The target is NirD, the small subunit of a nitrite reductase from Alteromonadales, and the sequence used here may represent one domain of it. The site is a patch of strands and loops where hydrophobic side chains lie among charged and polar ones. The binder is a 112-residue nanobody.

Target sequence: MTTLAYADEQLSTATQSQRWVDICRQDQLIEDTGVAALLENGKQVAIFQLALKAQQIYAVSNFDPIGQANVLYRGIVGCVNSEPVVASPLFKQPFSLIDGRCVTDESISISVYPTRINDGKVQLLISD

Starting nanobody: EVQLVESGGGLVQAGGSLRLSCVASGISISGHLLAWYRQPPGNERDWVATINLDVPTYADSVKGRFTVSRDNAKNTLYLQMNSLEPEDTATYYCWDNDHKIWGQGTLVTVSS

Co-folded model of the target and the binder:
Amino acid sequence: MTTLAYADEQLSTATQSQRWVDICRQDQLIEDTGVAALLENGKQVAIFQLALKAQQIYAVSNFDPIGQANVLYRGIVGCVNSEPVVASPLFKQPFSLIDGRCVTDESISISVYPTRINDGKVQLLISD
Amino acid sequence: EVQLVESGGGLVQAGGSLRLSCVASGISISGHLLAWYRQPPGNERDWVATINLDVPTYADSVKGRFTVSRDNAKNTLYLQMNSLEPEDTATYYCWDNDHKIWGQGTLVTVSS
């Protein structure tokens, strides 16, 4: 790796130590049903494309901290006060797809990841 | 003392613009997940916009009209609101997800 590559990475704005990673193709997503993926660091993510939100893509941790299992991709999606949520299949507690907070207990939250589409690929923004 | 203080609300005609500010004190907002919510009169609080790792996301009702941004040097979150409609009338709140705190709110009234 050359010094110029490091210099370019260091000149990135507020995205230092942040990177967009390919996760899957957009056509692998199932409308209103989550897709699970494994990051290189071993964390599992749940990815949702919501019809109710004009096919907006959301990515959160797959781990349900209340149910202690990687199950959120199987959760039921919906809205609470226009905020998109996924309800855990285990205990039905809704987690915000925007900020990860448990809507009924704000002391509990899950990780959320910004998403985008690049050349037909779903990408997540990962912070180290 | 950690707090968020919103300002910039007021009365504006439909089609007009306003810029809301949310100034944080006692904390740095750099790198935080920050959001704007609004509570229309007599209704529950609705999500408006979020900025996470400098990536903005918007509610469908405001996409294309509102812009969320952050100035880390001024420790301030902004909401630029254009093409305002009477349905945008609400008290607007900022939220810092990392610290789990709300601001006090600023009232926006859009008249026809």
């Amino acid at each position: 790796m050359t010094t110029l590559a490091y210099a370019d990475e260091q000149l990135s704005t507020a995205t230092q130590s942040q990177r967009w990673v390919d996760i899957c193709r957009q056509d692998q997503l199932i409308e209103d049903t989550g897709v699970a993926a494994l990051l290189e660091n071993g964390k599992q993510v749940a990815i949702f494309q919501l019809a109710l939100k004009a096919q907006q893509i959301y990515a959160v941790s797959n781990f349900d901290p209340i149910g202690q299992a990687n199950v959120l991709y199987r959760g039921i999606v919906g809205c609470v006060n226009s905020e998109p949520v996924v309800a855990s299949p285990l205990f039905k507690q809704p987690f915000s797809l925007i900020d990860g907070r448990c809507v009924t207990d704000e002391s509990i939250s899950i990780s959320v990841y910004p998403t985008r589409i690049n050349d037909g690929k779903v990408q997540l923004l990962i912070s180290d | 003392e950690v707090q968020l203080v919103e300002s910039g609300g007021g009365l504006v005609q439909a089609g007009g613009s306003l810029r809301l500010s949310c100034v944080a004190s006692g904390i740095s907002i750099s790198g935080h997940l920050l959001a704007w919510y609004r509570q229309p009169p007599g209704n529950e609080r609705d999500w408006v916009a979020t900025i996470n790792l400098d990536v903005p996301t918007y509610a469908d009702s405001v996409k294309g009209r509102f812009t969320v941004s952050r100035d880390n040097a001024k420790n301030t979150l902004y909401l630029q609101m254009n093409s305002l409609e009477p349905e945008d009338t609400a008290t607007y709140y900022c939220w810092d997800n990392d610290h789990k705190i709300w601001g006090q709110g600023t009232l926006v009234t859009v008249s026809s």

Residues are numbered sequentially along each chain, not by an antibody scheme. All structures and changes in binding described here are computed, and none has been measured.

At the start, the nanobody's CDR2 lies against target Q18, W20, I98, P114 and L125. CDR1 and CDR3 meet target D99, while the framework reaches target N81, E83, I98, D99 and R101. Each variant makes one swap in the nanobody and is compared with the parent sequence, the best design up to that point.

## Variant 1: L33A

With L33A in CDR1, the modelled interface deteriorates sharply. The parent's leucine rests against target D99, whereas the alanine variant cannot be placed on the target with confidence. A lone methyl group is probably too small to fill the space. L33 stays.

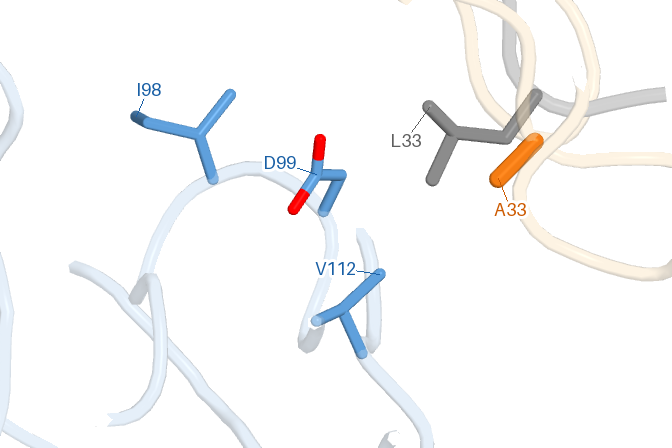
L33A near target I98, D99 and V112, with the old side chain in gray, the new one in orange and target residues in blue. Here and below, any dashes link polar atoms that lie close in one sampled model; the text counts only contacts that most of the models share.

## Variant 2: T57R

T57R, in CDR2, comes out far ahead in the prediction. Threonine has no consistent contact with the target. Arginine lies along target Y58 and hydrogen-bonds to target Q56, T115 and the backbone of I57, so its length and polar tip seem to bring a new patch within reach. Nanobody N52 also gains a hydrogen bond to the target V112 backbone, and nanobody L53 now touches target S127. This variant becomes the parent sequence.

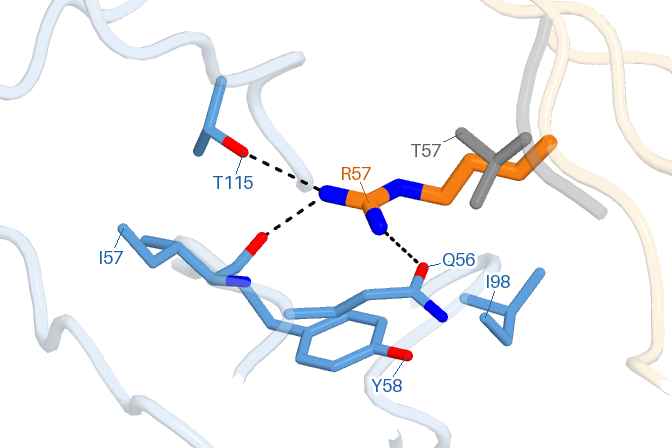
T57R with target Q56, I57, Y58, I98 and T115.

## Variant 3: L53M

The CDR2 swap L53M leaves the modelled interface essentially unchanged. Methionine keeps leucine's contacts with target Q18, P114 and L125, giving up only S127. The two side chains are hydrophobic and similar in size, which may be all this surface asks. The parent keeps L53.

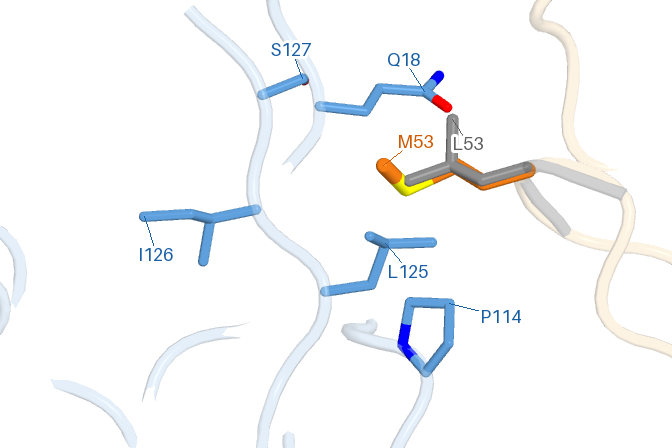
L53M beside target Q18, P114, L125 and S127.

## Variant 4: K100L

K100L, in CDR3, falls far behind in the prediction. Lysine hydrogen-bonds to target S109, which leucine's side chain cannot do, and the variant has no reliable binding position. A hydrocarbon plausibly suits this polar loop poorly, though the lost bond and the lost charge cannot be separated. K100 is retained.

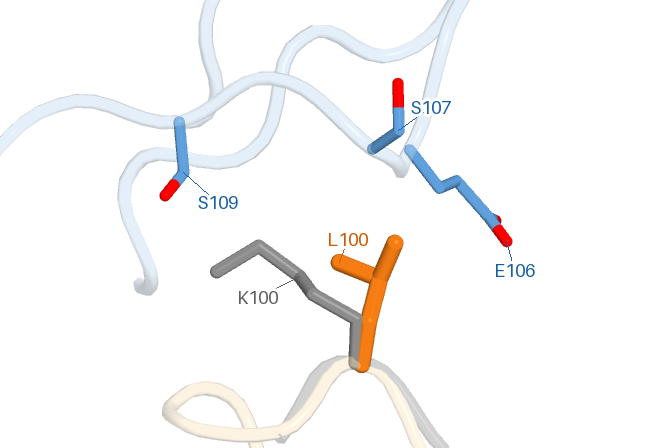
K100L, laid onto the earlier design's pose, near target E106, S107 and S109.

## Variant 5: L33K

The modelled interface deteriorates greatly with L33K. In the current parent, leucine touches target D99 and V112. One might expect lysine to pair with D99, but the nanobody docks differently and K33 forms a salt bridge with target E31 instead. A nearby acid does not guarantee a place for a positive charge, and the swap is dropped.

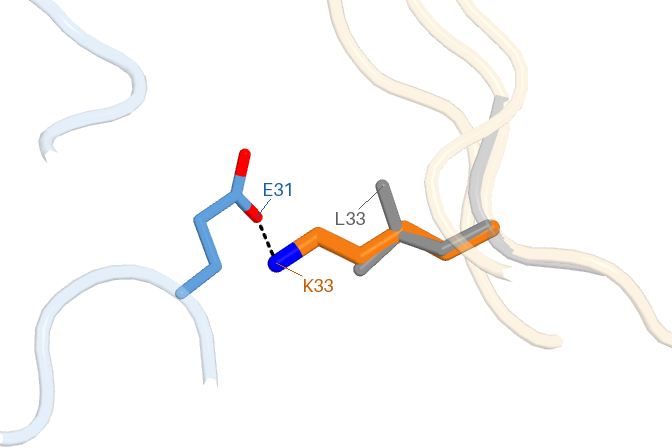
L33K and target E31, with the old binder laid onto the new pose.

## Variant 6: N52R

N52R puts the variant far behind in the prediction. This CDR2 asparagine hydrogen-bonds to the target V112 backbone and sits against target P114. With arginine, the placement of the nanobody becomes uncertain. The longer, charged side chain may be hard to accommodate so near the target's main chain. N52 remains.

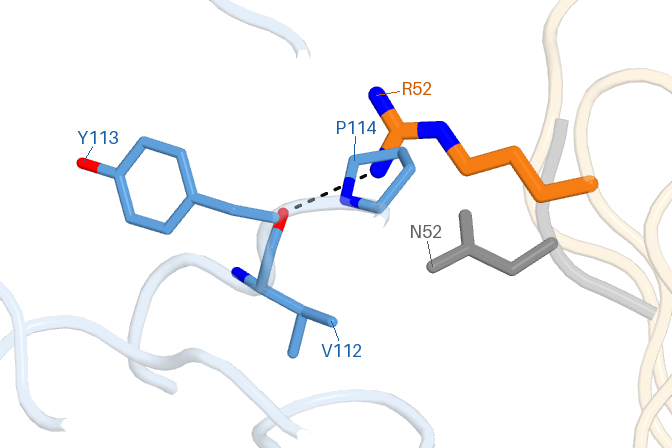
N52R next to target V112, Y113 and P114.

## Variant 7: L33V

L33V comes out about level with the parent in the prediction. Valine still touches target D99 but no longer reaches target V112. Unlike alanine or lysine, it keeps leucine's branched, nonpolar character, which apparently suffices. With no clear gain, the parent sequence keeps L33.

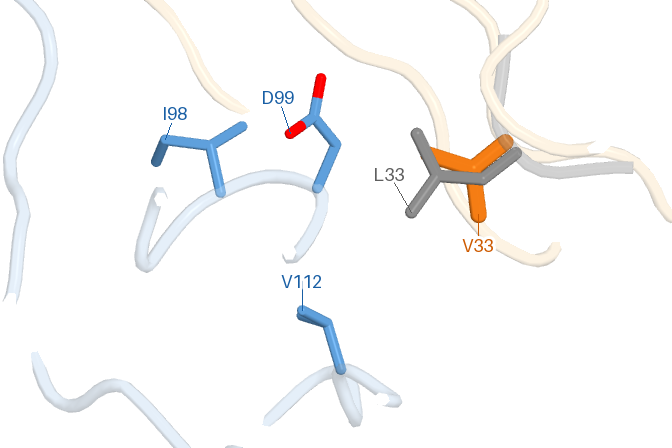
L33V among target I98, D99 and V112.

## Variant 8: N97R

With N97R in CDR3, the modelled interface improves. Asparagine touches target D99 and hydrogen-bonds to its backbone. Arginine preserves this, adds a hydrogen bond to the target I110 backbone and lies against target S109. Its reach probably lets it span these two stretches of loop, donating to main-chain carbonyls.

Elsewhere, nanobody E44 settles against target N81 and nanobody K100 against target I108, while nanobody R57 loses its bond to target Q56. The new parent sequence carries T57R+N97R.

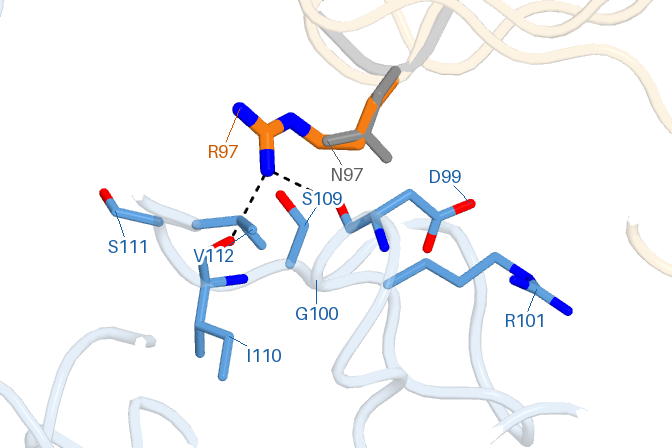
N97R with target D99, G100, R101, S109, I110 and V112.

## Variant 9: V55F

The prediction places V55F, in CDR2, far behind the parent. Valine touches target P114, and phenylalanine reaches target W20 as well. Other gains appear, including a salt bridge from nanobody D60 to target K53. However, nanobody L33 and N52 lose their contacts with target V112, and nanobody E44 no longer rests against target N81. The ring may be too bulky to let its neighbours seat properly. V55 stays.

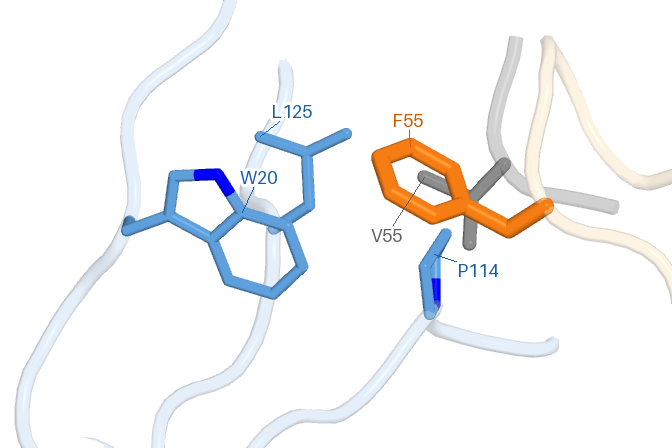
V55F facing target W20, P114 and L125.

## Variant 10: N52R

When N52R is made in the parent that now contains R97, the modelled interface again deteriorates severely. This time arginine keeps asparagine's hydrogen bond to the target V112 backbone and its contact with target P114. The contacts therefore do not explain the result, although arginine has now fared badly here in two backgrounds. The swap is discarded.

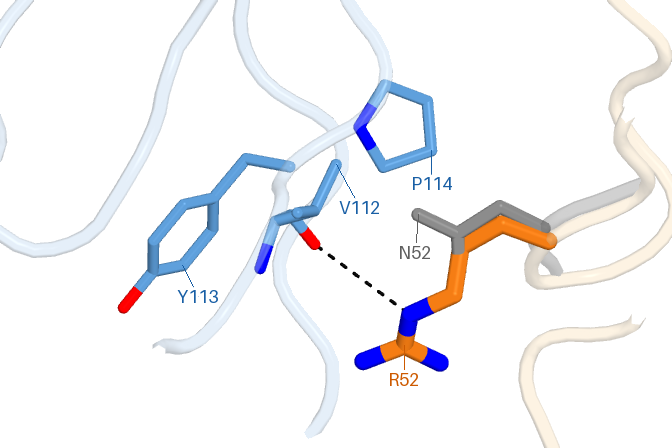
N52R alongside target V112, Y113 and P114.

## Variant 11: L33Y

L33Y trails the parent by a wide margin in the prediction. Leucine fits against target D99 and V112, but with tyrosine no dependable arrangement of the complex emerges. Taken with alanine, lysine and valine, this suggests a space suited to a medium-sized aliphatic group and too tight for a ring. L33 is kept.

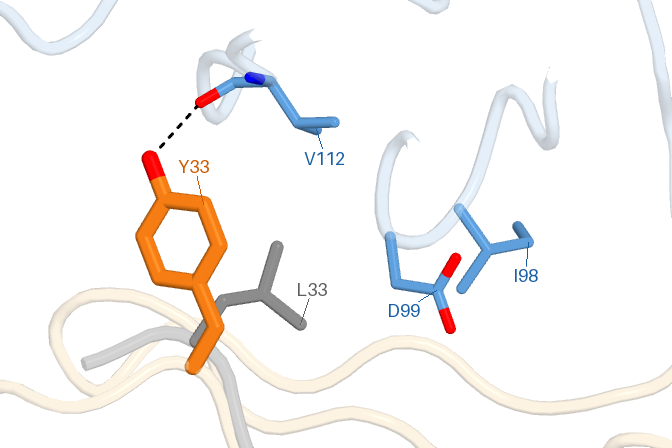
L33Y near target I98, D99 and V112.

## Variant 12: R57Y

R57Y makes no appreciable difference to the modelled interface. Tyrosine gives up arginine's hydrogen bonds to target T115 and the I57 backbone, but keeps contact with target Y58 and adds target I98. Nanobody W47 gains a main-chain hydrogen bond with target N81 and touches target P84, while nanobody Y37 loses its bond to target D99 and nanobody L33 leaves target V112. The gains seem to offset the losses. R57 stays in the parent.

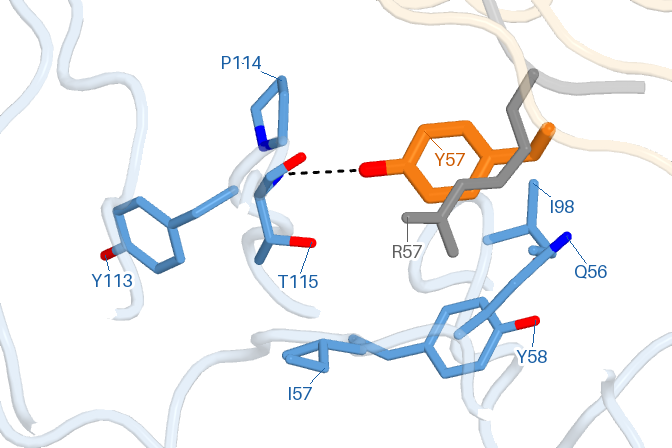
R57Y with target Q56, I57, Y58, I98 and T115.

## Variant 13: R57T

Restoring the original threonine with R57T causes the modelled interface to deteriorate markedly. The hydrogen bonds to target I57 and T115 disappear along with the contact with target Y58, and nothing lasting replaces them. This mirrors variant 2 and supports the view that reach matters here. Arginine is retained.

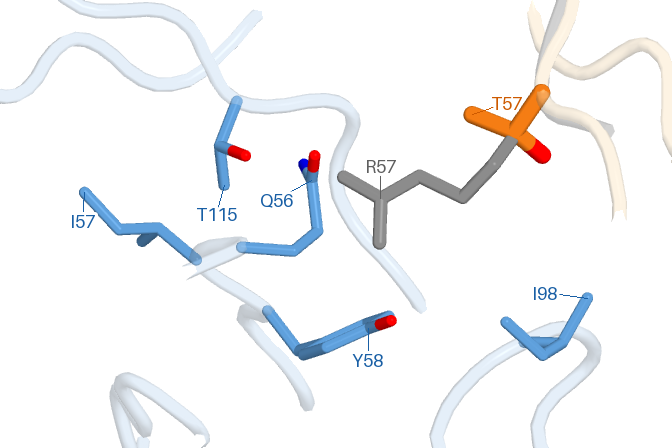
R57T opposite target Q56, I57, Y58, I98 and T115.

## Variant 14: N52D

N52D comes out behind in the prediction. Aspartate has nearly the shape of asparagine and still touches target P114, but the hydrogen bond to the target V112 backbone is gone. A likely reason is that asparagine's amide can donate to a carbonyl and a carboxylate cannot. Nanobody L33, R97 and K100 also lose contact with target V112, S109 and I108 respectively, although nanobody R57 regains target Q56. The parent keeps N52.

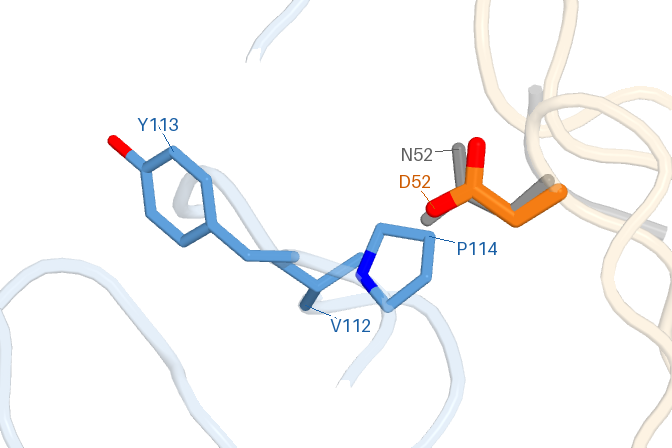
N52D beside target V112, Y113 and P114.

## Variant 15: G31Y

The modelled interface deteriorates with G31Y in CDR1. Glycine has no regular partner on the target, whereas tyrosine touches target Q16. Nanobody R57 regains its bond to target Q56, and nanobody E44 no longer rests against target N81. These small changes do not account for the outcome; possibly the loop benefits from glycine's backbone freedom. G31 remains.

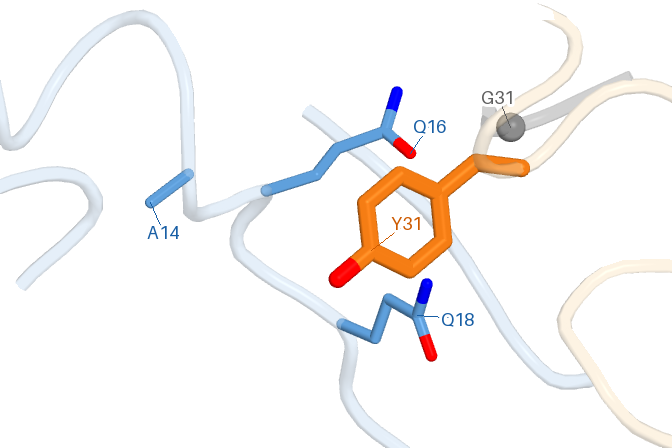
G31Y near target A14, Q16 and Q18.

## Variant 16: W95N

W95N, at the base of CDR3, ends up far behind in the prediction. Tryptophan hydrogen-bonds to target D99 and lies against both D99 and R101. Asparagine holds no persistent contact, and the nanobody adopts a different pose. The indole's broad face and ring NH together appear to anchor the binder in a way that a small amide cannot. W95 is kept.

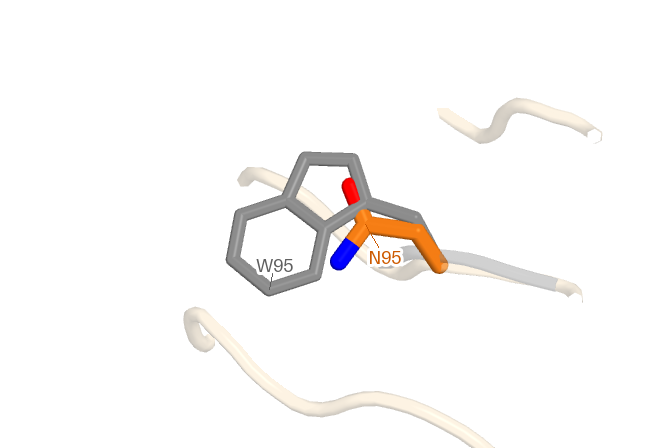
W95N, with the old binder laid onto the new pose and no target residue close enough to be drawn.

## Variant 17: R57W

With R57W, the modelled interface deteriorates heavily. Tryptophan touches target Y58, I98 and V112, but lacks arginine's hydrogen bonds to target I57 and T115, and nanobody L33 loses target V112. Tyrosine gave up the same bonds without a net cost, so their loss cannot be the whole explanation. The larger ring may fit less well, and it lacks the framework gains seen with tyrosine. R57 stays.

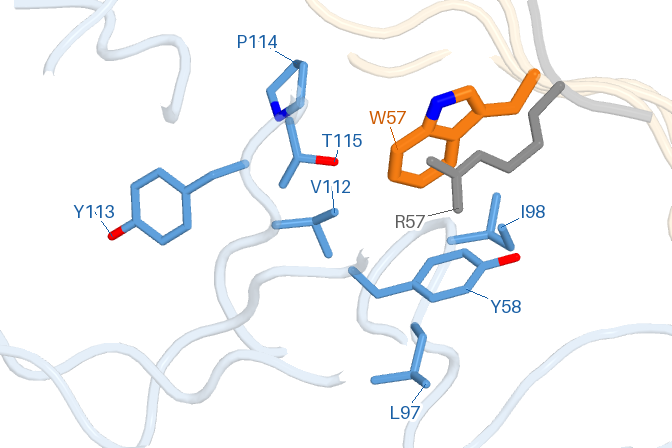
R57W among target Y58, I98, V112, P114 and T115.

## Variant 18: R57S

R57S lands far behind the parent in the prediction. Like threonine, serine appears too short to replace arginine's contacts with target I57, Y58 and T115. Nanobody E44 also loses its hydrogen bond to target N81, and nanobody L33 and R97 part from target V112 and S109 respectively. The swap is not carried forward.

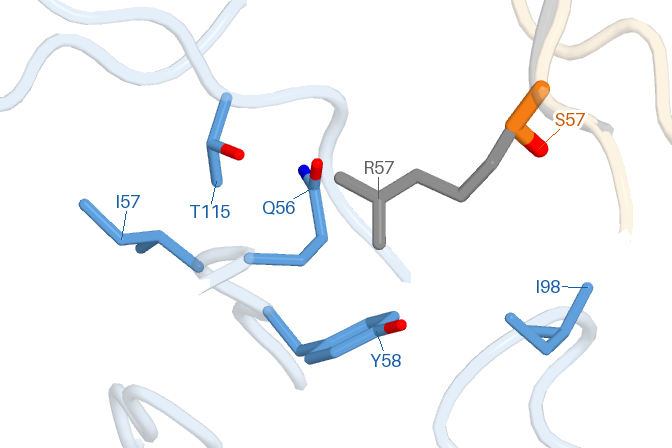
R57S opposite target Q56, I57, Y58, I98 and T115.

## Variant 19: L33V

In the parent carrying T57R+N97R, L33V comes out ahead in the prediction. As before, valine keeps target D99 and gives up target V112. The gains lie elsewhere: framework D46 hydrogen-bonds to the side chain and backbone of target S82, and nanobody R57 recovers its bond to target Q56, although nanobody E44 sits less closely against target N81.

The smaller side chain may let the nanobody settle slightly differently. Since this swap was neutral before R97 was present, its benefit seems to depend on the background. It is carried forward.

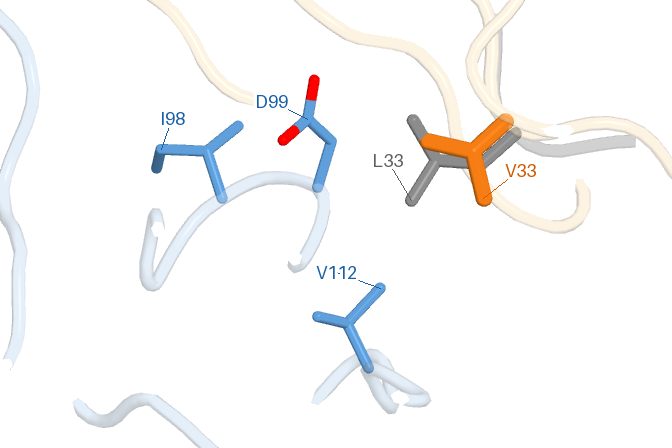
L33V with target I98, D99 and V112.

## What this target wants from a binder

The best design carries L33V+T57R+N97R. It comes out far ahead of the starting nanobody in the prediction, and its interface is modelled with confidence.

Final nanobody: EVQLVESGGGLVQAGGSLRLSCVASGISISGHVLAWYRQPPGNERDWVATINLDVPRYADSVKGRFTVSRDNAKNTLYLQMNSLEPEDTATYYCWDRDHKIWGQGTLVTVSS

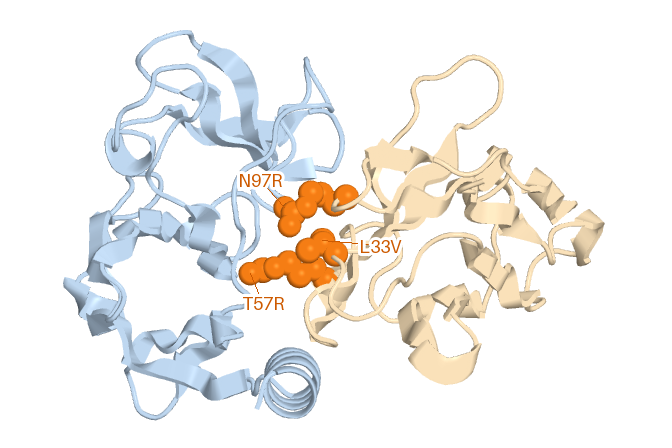
The whole final complex, with the target in pale blue, the binder in pale orange and the side chains that differ from the start as orange spheres.

Around target D99, the predictions favor tryptophan at nanobody position 95, arginine at 97 to reach the target D99 and I110 backbones, and valine at 33, where leucine also serves. They favor keeping nanobody K100 beside the polar loop containing target E106 and S107.

In CDR2, they favor arginine at 57 for target Q56, I57, Y58 and T115, with tyrosine a comparable alternative. Along target P114, they favor a compact, neutral asparagine at nanobody position 52, leucine or methionine at 53 and a small valine at 55. Framework Y37, E44, D46 and W47 meet target N81 to E83, and nanobody D60 pairs with target K53, but no swap tests their importance.

The nanobody changes that the predictions disfavor are alanine, lysine or tyrosine at 33, arginine or aspartate at 52, and serine, threonine or tryptophan at 57, along with G31Y, V55F, W95N and K100L. Added aromatic bulk often finds a new contact here, yet in none of these variants does it improve the modelled interface. The largest predicted gain comes from a long polar side chain that reaches hydrogen-bonding partners previously left unused.